# Nanobody edits against the gas vesicle protein GvpO

The target was gas vesicle protein GvpO from an unclassified Cognatiyoonia, possibly a single domain of it.

Target sequence: MKHEANVQFKTAQKEVDAPSMLEAISAAKSAVSSMTGQSVDAIVECKRRDGNDWSVSIDVIESHARLGDNDLLATYLVEIGSSGEVVGFCRLRRYHREDRDG

Starting nanobody, numbered sequentially along the chain: QVQLVESGGGLVQPGRSLRLSCAASGYTLGDNFSAWYRQAPGKQRELVASIIGDDNIWYADSVKGRFTISRDNGKNTVYLQMNSLKPEDTAVYYCNVDNNKYWGQGTQVTVSS

Co-folded model of the target and the binder:
């Protein structure tokens, strides 16, 4: 029995369609930048979901502080599907940089 | 009460064009986020195009160069111009506004020879 051939076939079909964590983050960053016109500040969270989907939470700078670095940030949730497509997009919250842990 | 009404779907041959409209009432589109999603039978919903203001426009890779999103604030309507349609574009298309809060009922687009 050719165990390796069976494993390779199943793996190849699945991996061709499914994004890695880094691919999901890259897709989500690109999407958020294009959708909002805002600069990405940080990746807040990236979680794997059912069916090889990804949820990526990204902070962008919505507006710069006039002085100092207490910028207004917005957190976006981007859902990346099992074929790498964007399947969801929404803003979760807004907050100022100095309040980030709160 | 917010309502979104999609229209403009239909059955067309590959290579043809359709223009979808999403007319909003009870909500002013303005420069806020507006989007078109689509869902084919047995597949996940996907974001097709979005627009914020005049200059922040995004397209899924599968439709870049073929689809154009636009908004007419005088008519409070978001459009999706779909050119060079392919069988893979067959889906129910949904309008979405106000940060995923409001959704239309969907309009069917079928591309078949």
């Amino acid at each position: 029995m050719k165990h390796e051939a069976n494993v390779q076939f199943k793996t190849a079909q699945k991996e061709v369609d499914a994004p890695s964590m880094l691919e999901a983050i890259s897709a989500a960053k690109s999407a958020v930048s294009s959708m909002t016109g805002q600069s990405v500040d940080a990746i807040v969270e990236c979680k794997r979901r059912d069916g090889n989907d990804w949820s990526v939470s990204i902070d962008v700078i919505e507006s710069h502080a006039r002085l100092g670095d207490n910028d207004l940030l917005a957190t976006y949730l981007v859902e990346i599907g099992s074929s790498g497509e964007v399947v969801g997009f929404c803003r979760l919250r807004r907050y100022h940089r100095e309040d980030r842990d709160g | 009460q917010v309502q979104l009404v999609e229209s403009g779907g239909g059955l067309v041959q590959p290579g043809r064009s359709l223009r979808l409209s999403c007319a909003a009432s009870g909500y002013t589109l303005g420069d806020n986020f507006s989007a078109w999603y689509r869902q084919a039978p047995g597949k996940q919903r996907e974001l097709v195009a979005s627009i914020i203001g005049d200059d922040n426009i995004w397209y899924a890779d599968s439709v870049k160069g073929r689809f154009t999103i636009s908004r007419d604030n005088g008519k409070n309507t978001v459009y999706l111009q779909m050119n060079s349609l392919k069988p893979e574009d067959t889906a129910v298309y949904y309008c979405n506004v106000d940060n995923n809060k409001y959704w239309g009922q969907g309009t069917q687009v079928t591309v078949s020879s």

All structures and changes in binding were computed, not measured.

1. N56T, in CDR2, was computed to be unfavorable. Binder Asn56 had rested against Thr36 in a target helix, but with threonine there the model could not place the nanobody reliably. Threonine is also polar but branches close to the backbone, which may have suited this loop position less well. The starting design remained the running best.

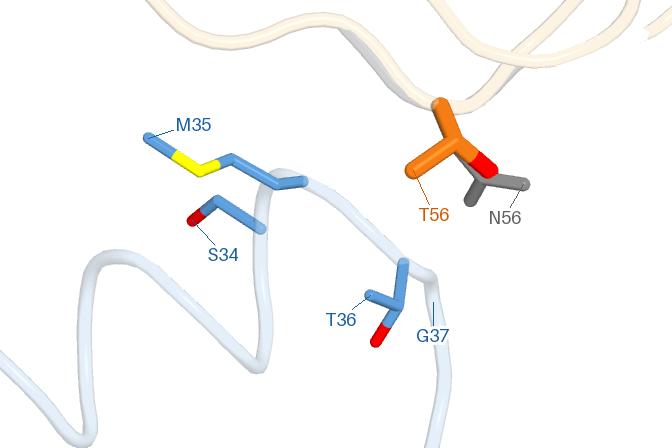
N56T overlaid on the earlier pose near target Ser34 to Gly37, with the old side chain gray, the new one orange and target residues blue. Only one of the repeated predictions is pictured each time, with dashes for its possible hydrogen bonds; a bond that most other predictions lack is treated as absent in the text.

2. F33W/I52M made the nanobody far more likely to bind, by the model. In CDR1, Trp33 lay against Phe89 on a target strand, as Phe33 had, but offered a broader aromatic face. In CDR2, Ile52 had only grazed target Met35 and Thr36, whereas the longer, flexible Met52 settled against Thr36. Either edit could have improved nonpolar packing, and their contributions were not separated. Both were carried into the running best.

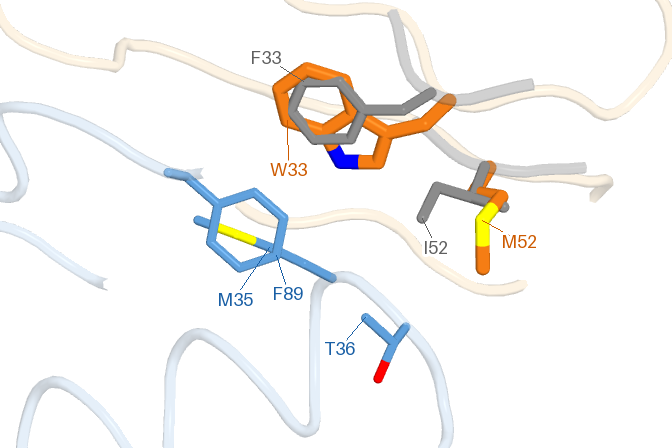
F33W/I52M with target Met35, Thr36 and Phe89.

3. W58Y, in CDR2, was computed to be strongly unfavorable. Binder Trp58 had covered target Ala31, Ser34 and Met35 on the helix, along with Val86 in a loop. The tyrosine candidate had no dependable binding position. A single ring probably could not span this largely nonpolar patch as the indole did, and Trp58 was retained.

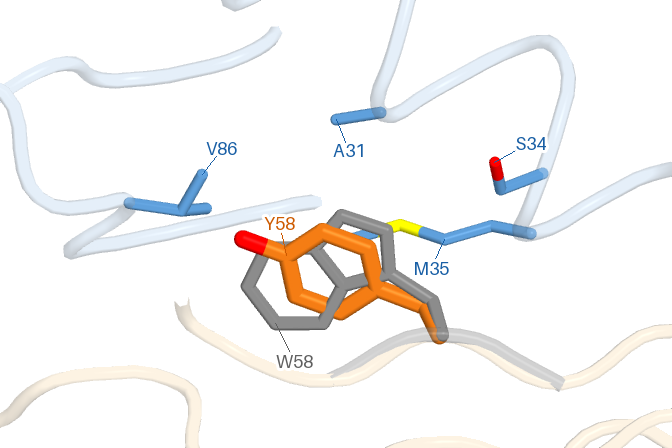
W58Y superimposed on the earlier pose, with target Ala31, Ser34, Met35 and Val86.

4. With N56D/W58M, the model found binding much less likely. Its placement of the nanobody became uncertain, leaving neither the Asn56 contact with target Thr36 nor the broad Trp58 contact established. Aspartate kept the shape of asparagine but added a charge, while methionine stayed hydrophobic but lacked a flat ring. Either could have caused the loss, and the pair was discarded.

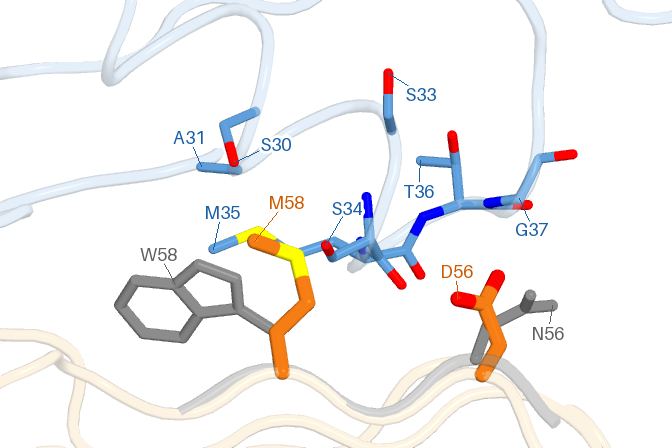
N56D/W58M on the earlier pose, with target Ser30, Ala31 and Ser33 to Gly37.

5. The CDR2 pair N56L/I57S was computed to be highly unfavorable. Leucine replaced the polar amide beside target Thr36 with hydrocarbon, and serine shortened Ile57, which had only brushed target Ser34. No well-defined complex emerged. Position 56 had already proved sensitive, but this candidate could not assign the effect to it, and neither edit was kept.

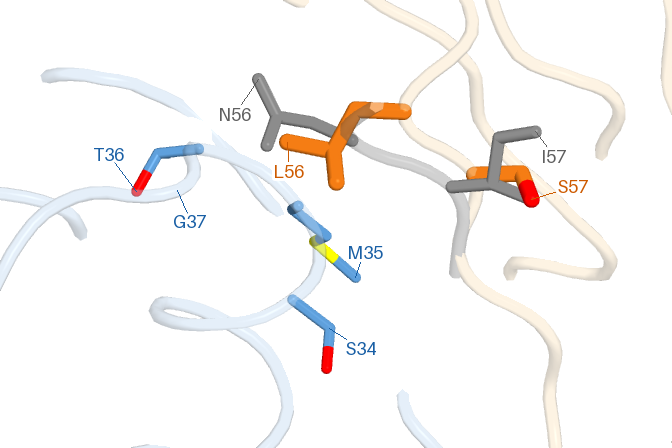
N56L/I57S overlaid on the earlier pose beside target Ser34 to Gly37.

6. N99Y, in CDR3, left the nanobody far less likely to bind in the model. Binder Asn99 had sat against target Arg91 and formed a hydrogen bond to its backbone. With tyrosine, the binding position was unresolved. A compact amide is well suited to pairing with a strand backbone, and the bulky ring probably could not reproduce that geometry. Asn99 stayed.

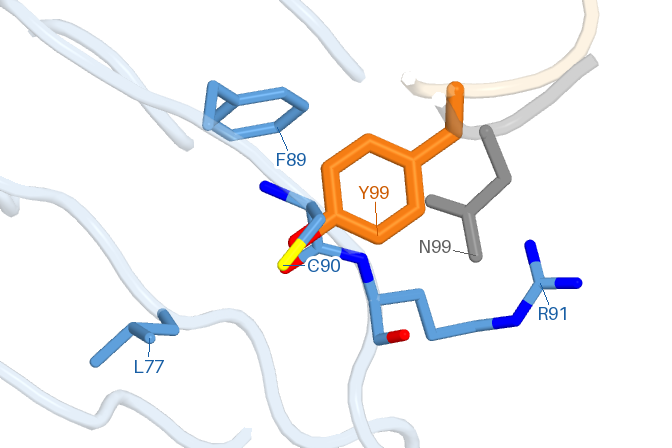
N99Y placed on the earlier pose, with target Leu77, Phe89, Cys90 and Arg91.

7. N99D/N100H was computed to be very unfavorable. These adjacent CDR3 asparagines had hydrogen-bonded to the backbone of target Arg91 and Phe89, respectively, and the candidate could not be docked with confidence. Aspartate lacks the amide's hydrogen-bond donor, and histidine holds its polar atoms in a larger ring, so either may have broken the pairing. Placing an acid near Arg91 did not rescue the combination, which was dropped.

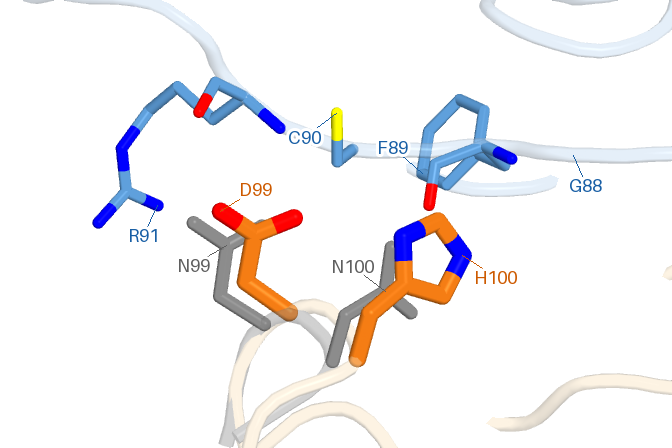
N99D/N100H superimposed on the earlier pose along target Gly88 to Arg91.

8. By the model, the N56Q/W58Y candidate was much less likely to bind. Glutamine extended the amide beside target Thr36 by one carbon, while tyrosine again shrank the ring over the helix and Val86. The arrangement of the two proteins was uncertain. W58Y alone had produced a large loss, so little could be learned about glutamine, and the running best was unchanged.

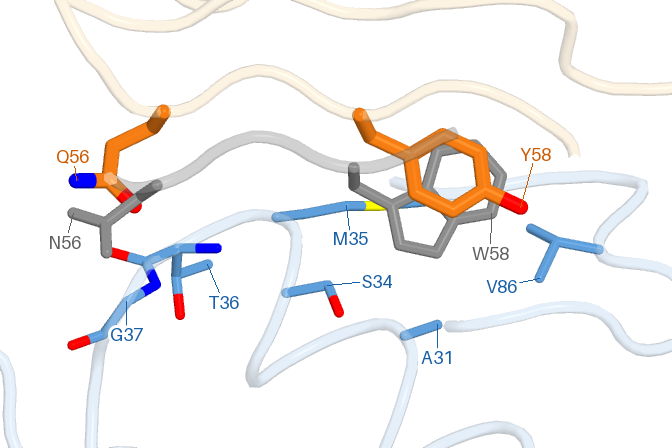
N56Q/W58Y with target Ala31, Ser34 to Gly37 and Val86.

9. N56T, now made in the design carrying Trp33 and Met52, was computed to be strongly unfavorable. Asn56 had still contacted target Thr36, and replacing it again left the nanobody without a reliable placement. The addition of Met52 against the same target residue apparently had not made the asparagine dispensable, so it was retained.

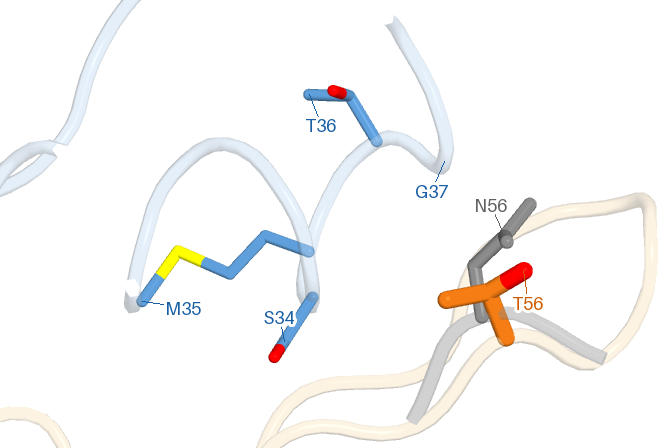
N56T overlaid on the earlier pose, next to target Ser34 to Gly37.

10. S50G/I57L made binding far less likely, according to the model. Both CDR2 residues had been marginal at the interface, with Ser50 skimming target Met35 and Ile57 skimming target Ser34, yet the candidate had no settled position on the target. Such light contacts did not explain the size of the loss. A change in CDR2 shape was possible, particularly with a flexible glycine at its base. Neither edit was adopted.

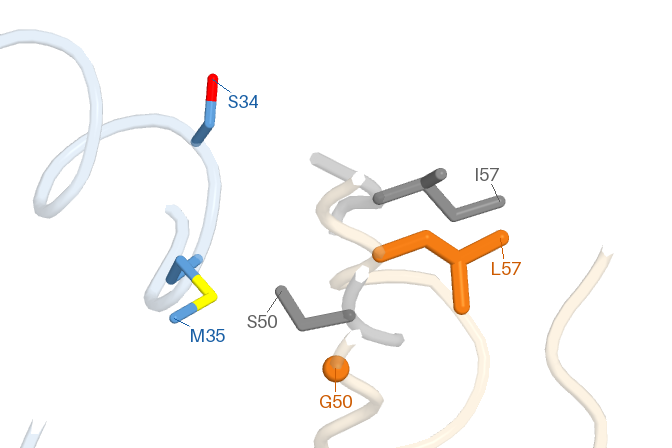
S50G/I57L with target Ser34 and Met35.

11. D55G, in CDR2, was computed to be favorable. Neither Asp55 nor Gly55 made a persistent contact with the target, so contacts did not account for the gain. Glycine removed a negative charge and allows backbone angles that other residues disfavor, which may have helped the loop present Met52, Asn56 and Trp58. The edit joined F33W/I52M in the running best.

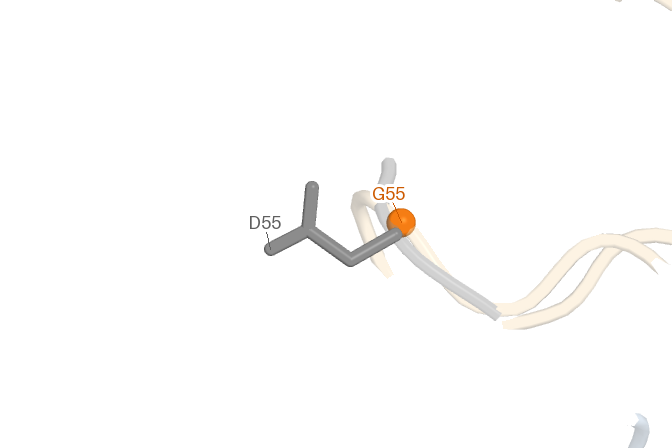
D55G, with no target residue near enough to be drawn.

12. The model rated W33Y/N56G as much less likely to bind. Tyrosine offered a smaller, more polar ring where Trp33 had met target Phe89, and glycine removed the side chain that had met target Thr36. The resulting complex was poorly defined. Because position 56 was sensitive on its own, the result did not show that tyrosine was unsuitable at position 33. Both edits were set aside.

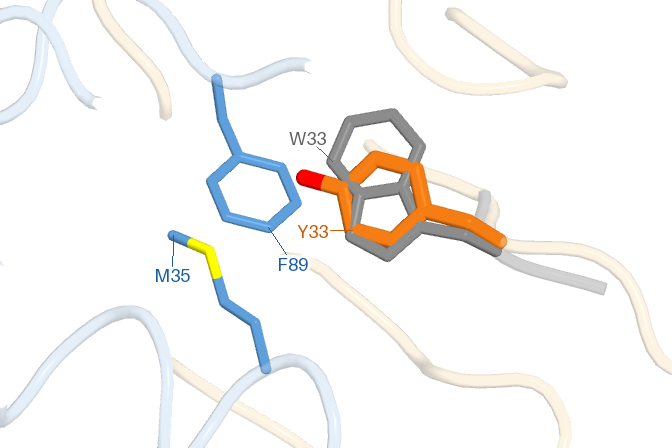
W33Y on the earlier pose, with target Met35 and Phe89.

13. S34A/I57L was computed to be roughly neutral. Binder position 34, in CDR1, had no lasting target contact as either serine or alanine, and Leu57 grazed the target's Ser34 just as Ile57 had. Leucine therefore appeared tolerable at this peripheral position. That pointed toward S50G as the cause of the loss in candidate 10, although the two backgrounds differed. The running best did not change.

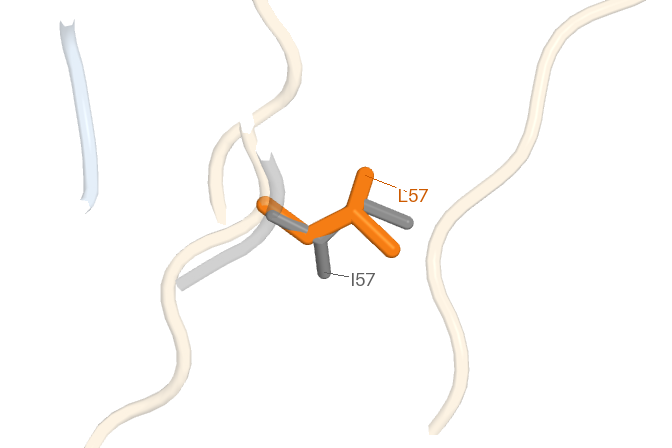
I57L, with no target residue within drawing range.

14. N56K/I57V was much less likely to bind than the running best, by the model. Lysine put a long, charged chain where Asn56 had met target Thr36, and valine trimmed the residue that brushed target Ser34. No trustworthy binding position was found. The lysine was the more drastic change and the likelier cause, but it was not tested alone. The pair was not carried forward.

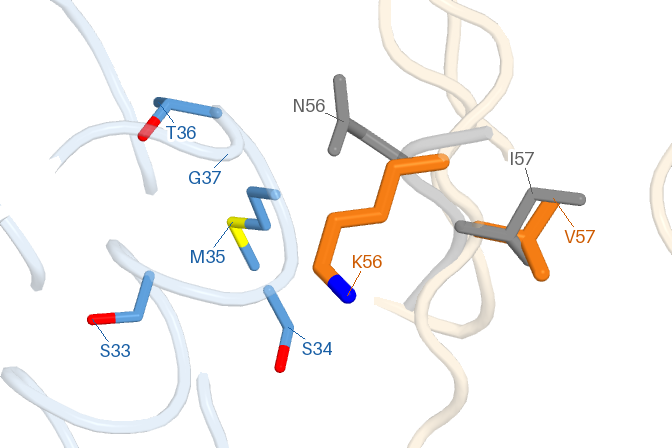
N56K/I57V superimposed on the earlier pose beside target Ser33 to Gly37.

15. For W58I, the computed effect was strongly unfavorable. The model no longer placed the nanobody with confidence once the indole over target Ala31, Ser34, Met35 and Val86 was gone. Together with the tyrosine result, this suggested that neither hydrophobicity nor aromaticity alone sufficed, and that the patch needed tryptophan's breadth. Trp58 was kept.

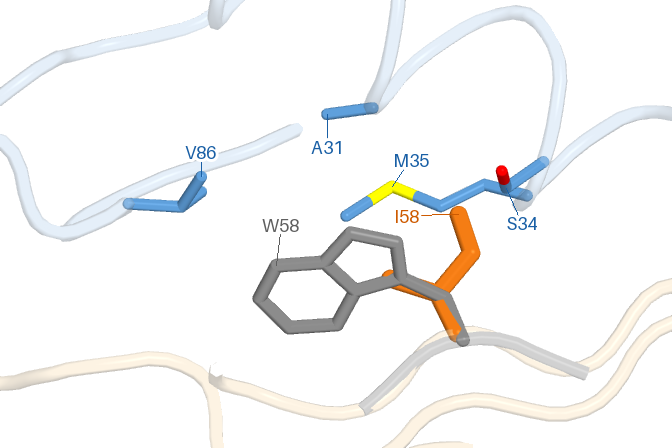
W58I overlaid on the earlier pose, with target Ala31, Ser34, Met35 and Val86.

16. D54G, in CDR2, made the nanobody far less likely to bind in the model. Binder Asp54 had no stable target contact, yet the candidate's position on the target became uncertain, so the contacts offered no explanation. The edit created three consecutive glycines at positions 53 to 55, which may have left the loop too flexible. Unlike its neighbor at position 55, this aspartate was retained.

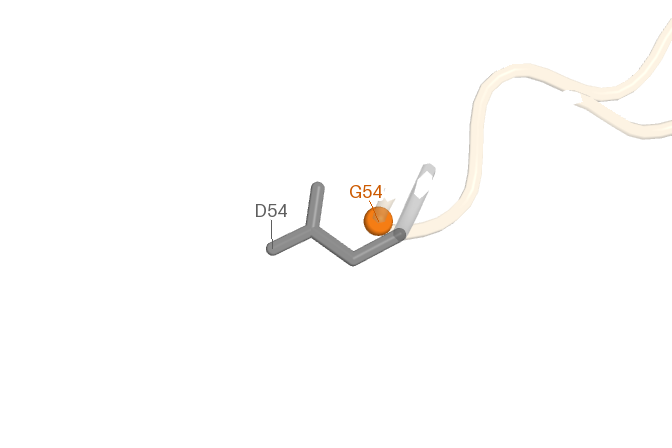
D54G on the earlier pose, with no target residue close enough to appear.

17. N56S was computed to be highly unfavorable. Serine kept a small polar group where Asn56 had touched target Thr36, but the model reached no reliable complex. As with threonine, a hydroxyl did not substitute for the amide. The length and shape of asparagine may have mattered for the contact, for the loop conformation or for both, and the edit was rejected.

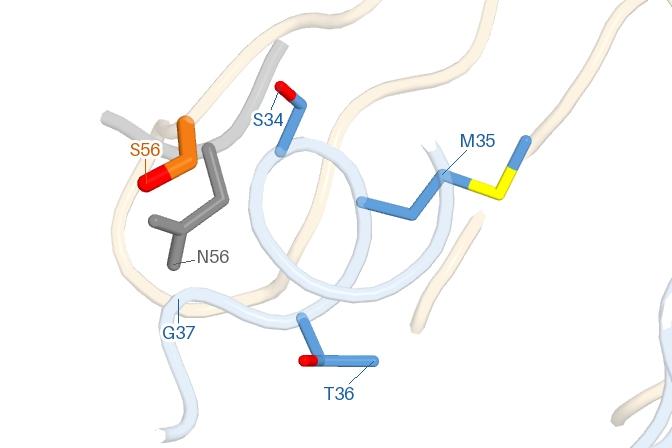
N56S placed on the earlier pose near target Ser34 to Gly37.

18. With W58G, the nanobody was far less likely to bind, by the model. Glycine left no side chain to cover target Ala31, Ser34, Met35 and Val86, and the binding position was again unresolved. This agreed with the tyrosine and isoleucine results and supported a role for Trp58 as a nonpolar anchor. The running best was unchanged.

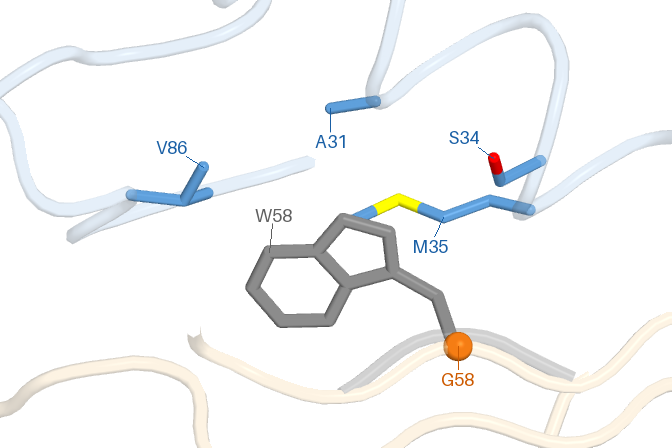
W58G superimposed on the earlier pose, with target Ala31, Ser34, Met35 and Val86.

19. I57Q/N100S was computed to be very unfavorable. Glutamine made the CDR2 residue skimming target Ser34 polar, while serine shortened the CDR3 residue that had hydrogen-bonded to the backbone of target Phe89. The nanobody could not be positioned with confidence. Serine may have been too short to make that bond, but the two effects were not separated, and neither edit was kept.

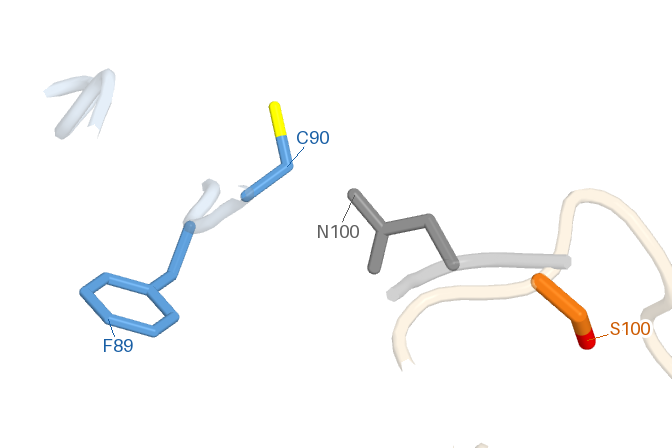
N100S overlaid on the earlier pose, with target Phe89 and Cys90.

The best design overall was candidate 11, which carried F33W/I52M/D55G. By the model it was far more likely to bind than the starting nanobody, although its interface was predicted with only moderate confidence.

Final sequence: QVQLVESGGGLVQPGRSLRLSCAASGYTLGDNWSAWYRQAPGKQRELVASIMGDGNIWYADSVKGRFTISRDNGKNTVYLQMNSLKPEDTAVYYCNVDNNKYWGQGTQVTVSS

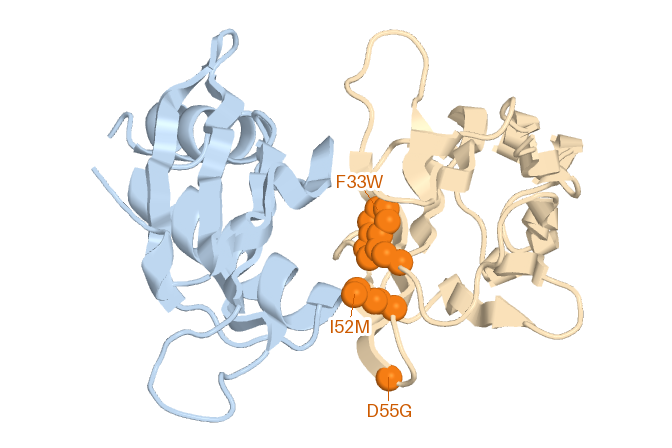
The whole final complex, with the target pale blue, the binder pale orange and the side chains that differ from the start as orange spheres.

The predictions favored a binder that engaged two surfaces of GvpO. On the helix and neighboring Val86, they favored the broad indole of binder Trp58 over target Ala31, Ser34, Met35 and Val86, with Met52 and Asn56 against target Thr36. Along the strand, they favored compact amides, with Asn99 and Asn100 hydrogen-bonded to the backbone of target Arg91 and Phe89, and the large aromatic Trp33 against Phe89. Trp33 and Met52 were supported only as a pair, and Asn100 was never edited alone.

Framework residues, which were not varied, completed the modelled interface. Binder Tyr37 lay against target Gly88 and hydrogen-bonded to the Phe89 backbone. Binder Gln44 bonded to target Asp53 and contacted Val87, whose backbone bonded to binder Arg45. Binder Leu47 covered target Met35 and Val86 and paired backbone to backbone with the latter.

The predictions argued against a smaller side chain at binder position 58, against replacing Asn56 and against a bulky ring at position 99. Glycine in CDR2 depended on the site: it was favored at position 55, disfavored at 54 and suspect at 50. This target appeared to want broad nonpolar cover on its helix and short amides along its strand, with the CDR2 residues that may hold those contacts in shape left intact.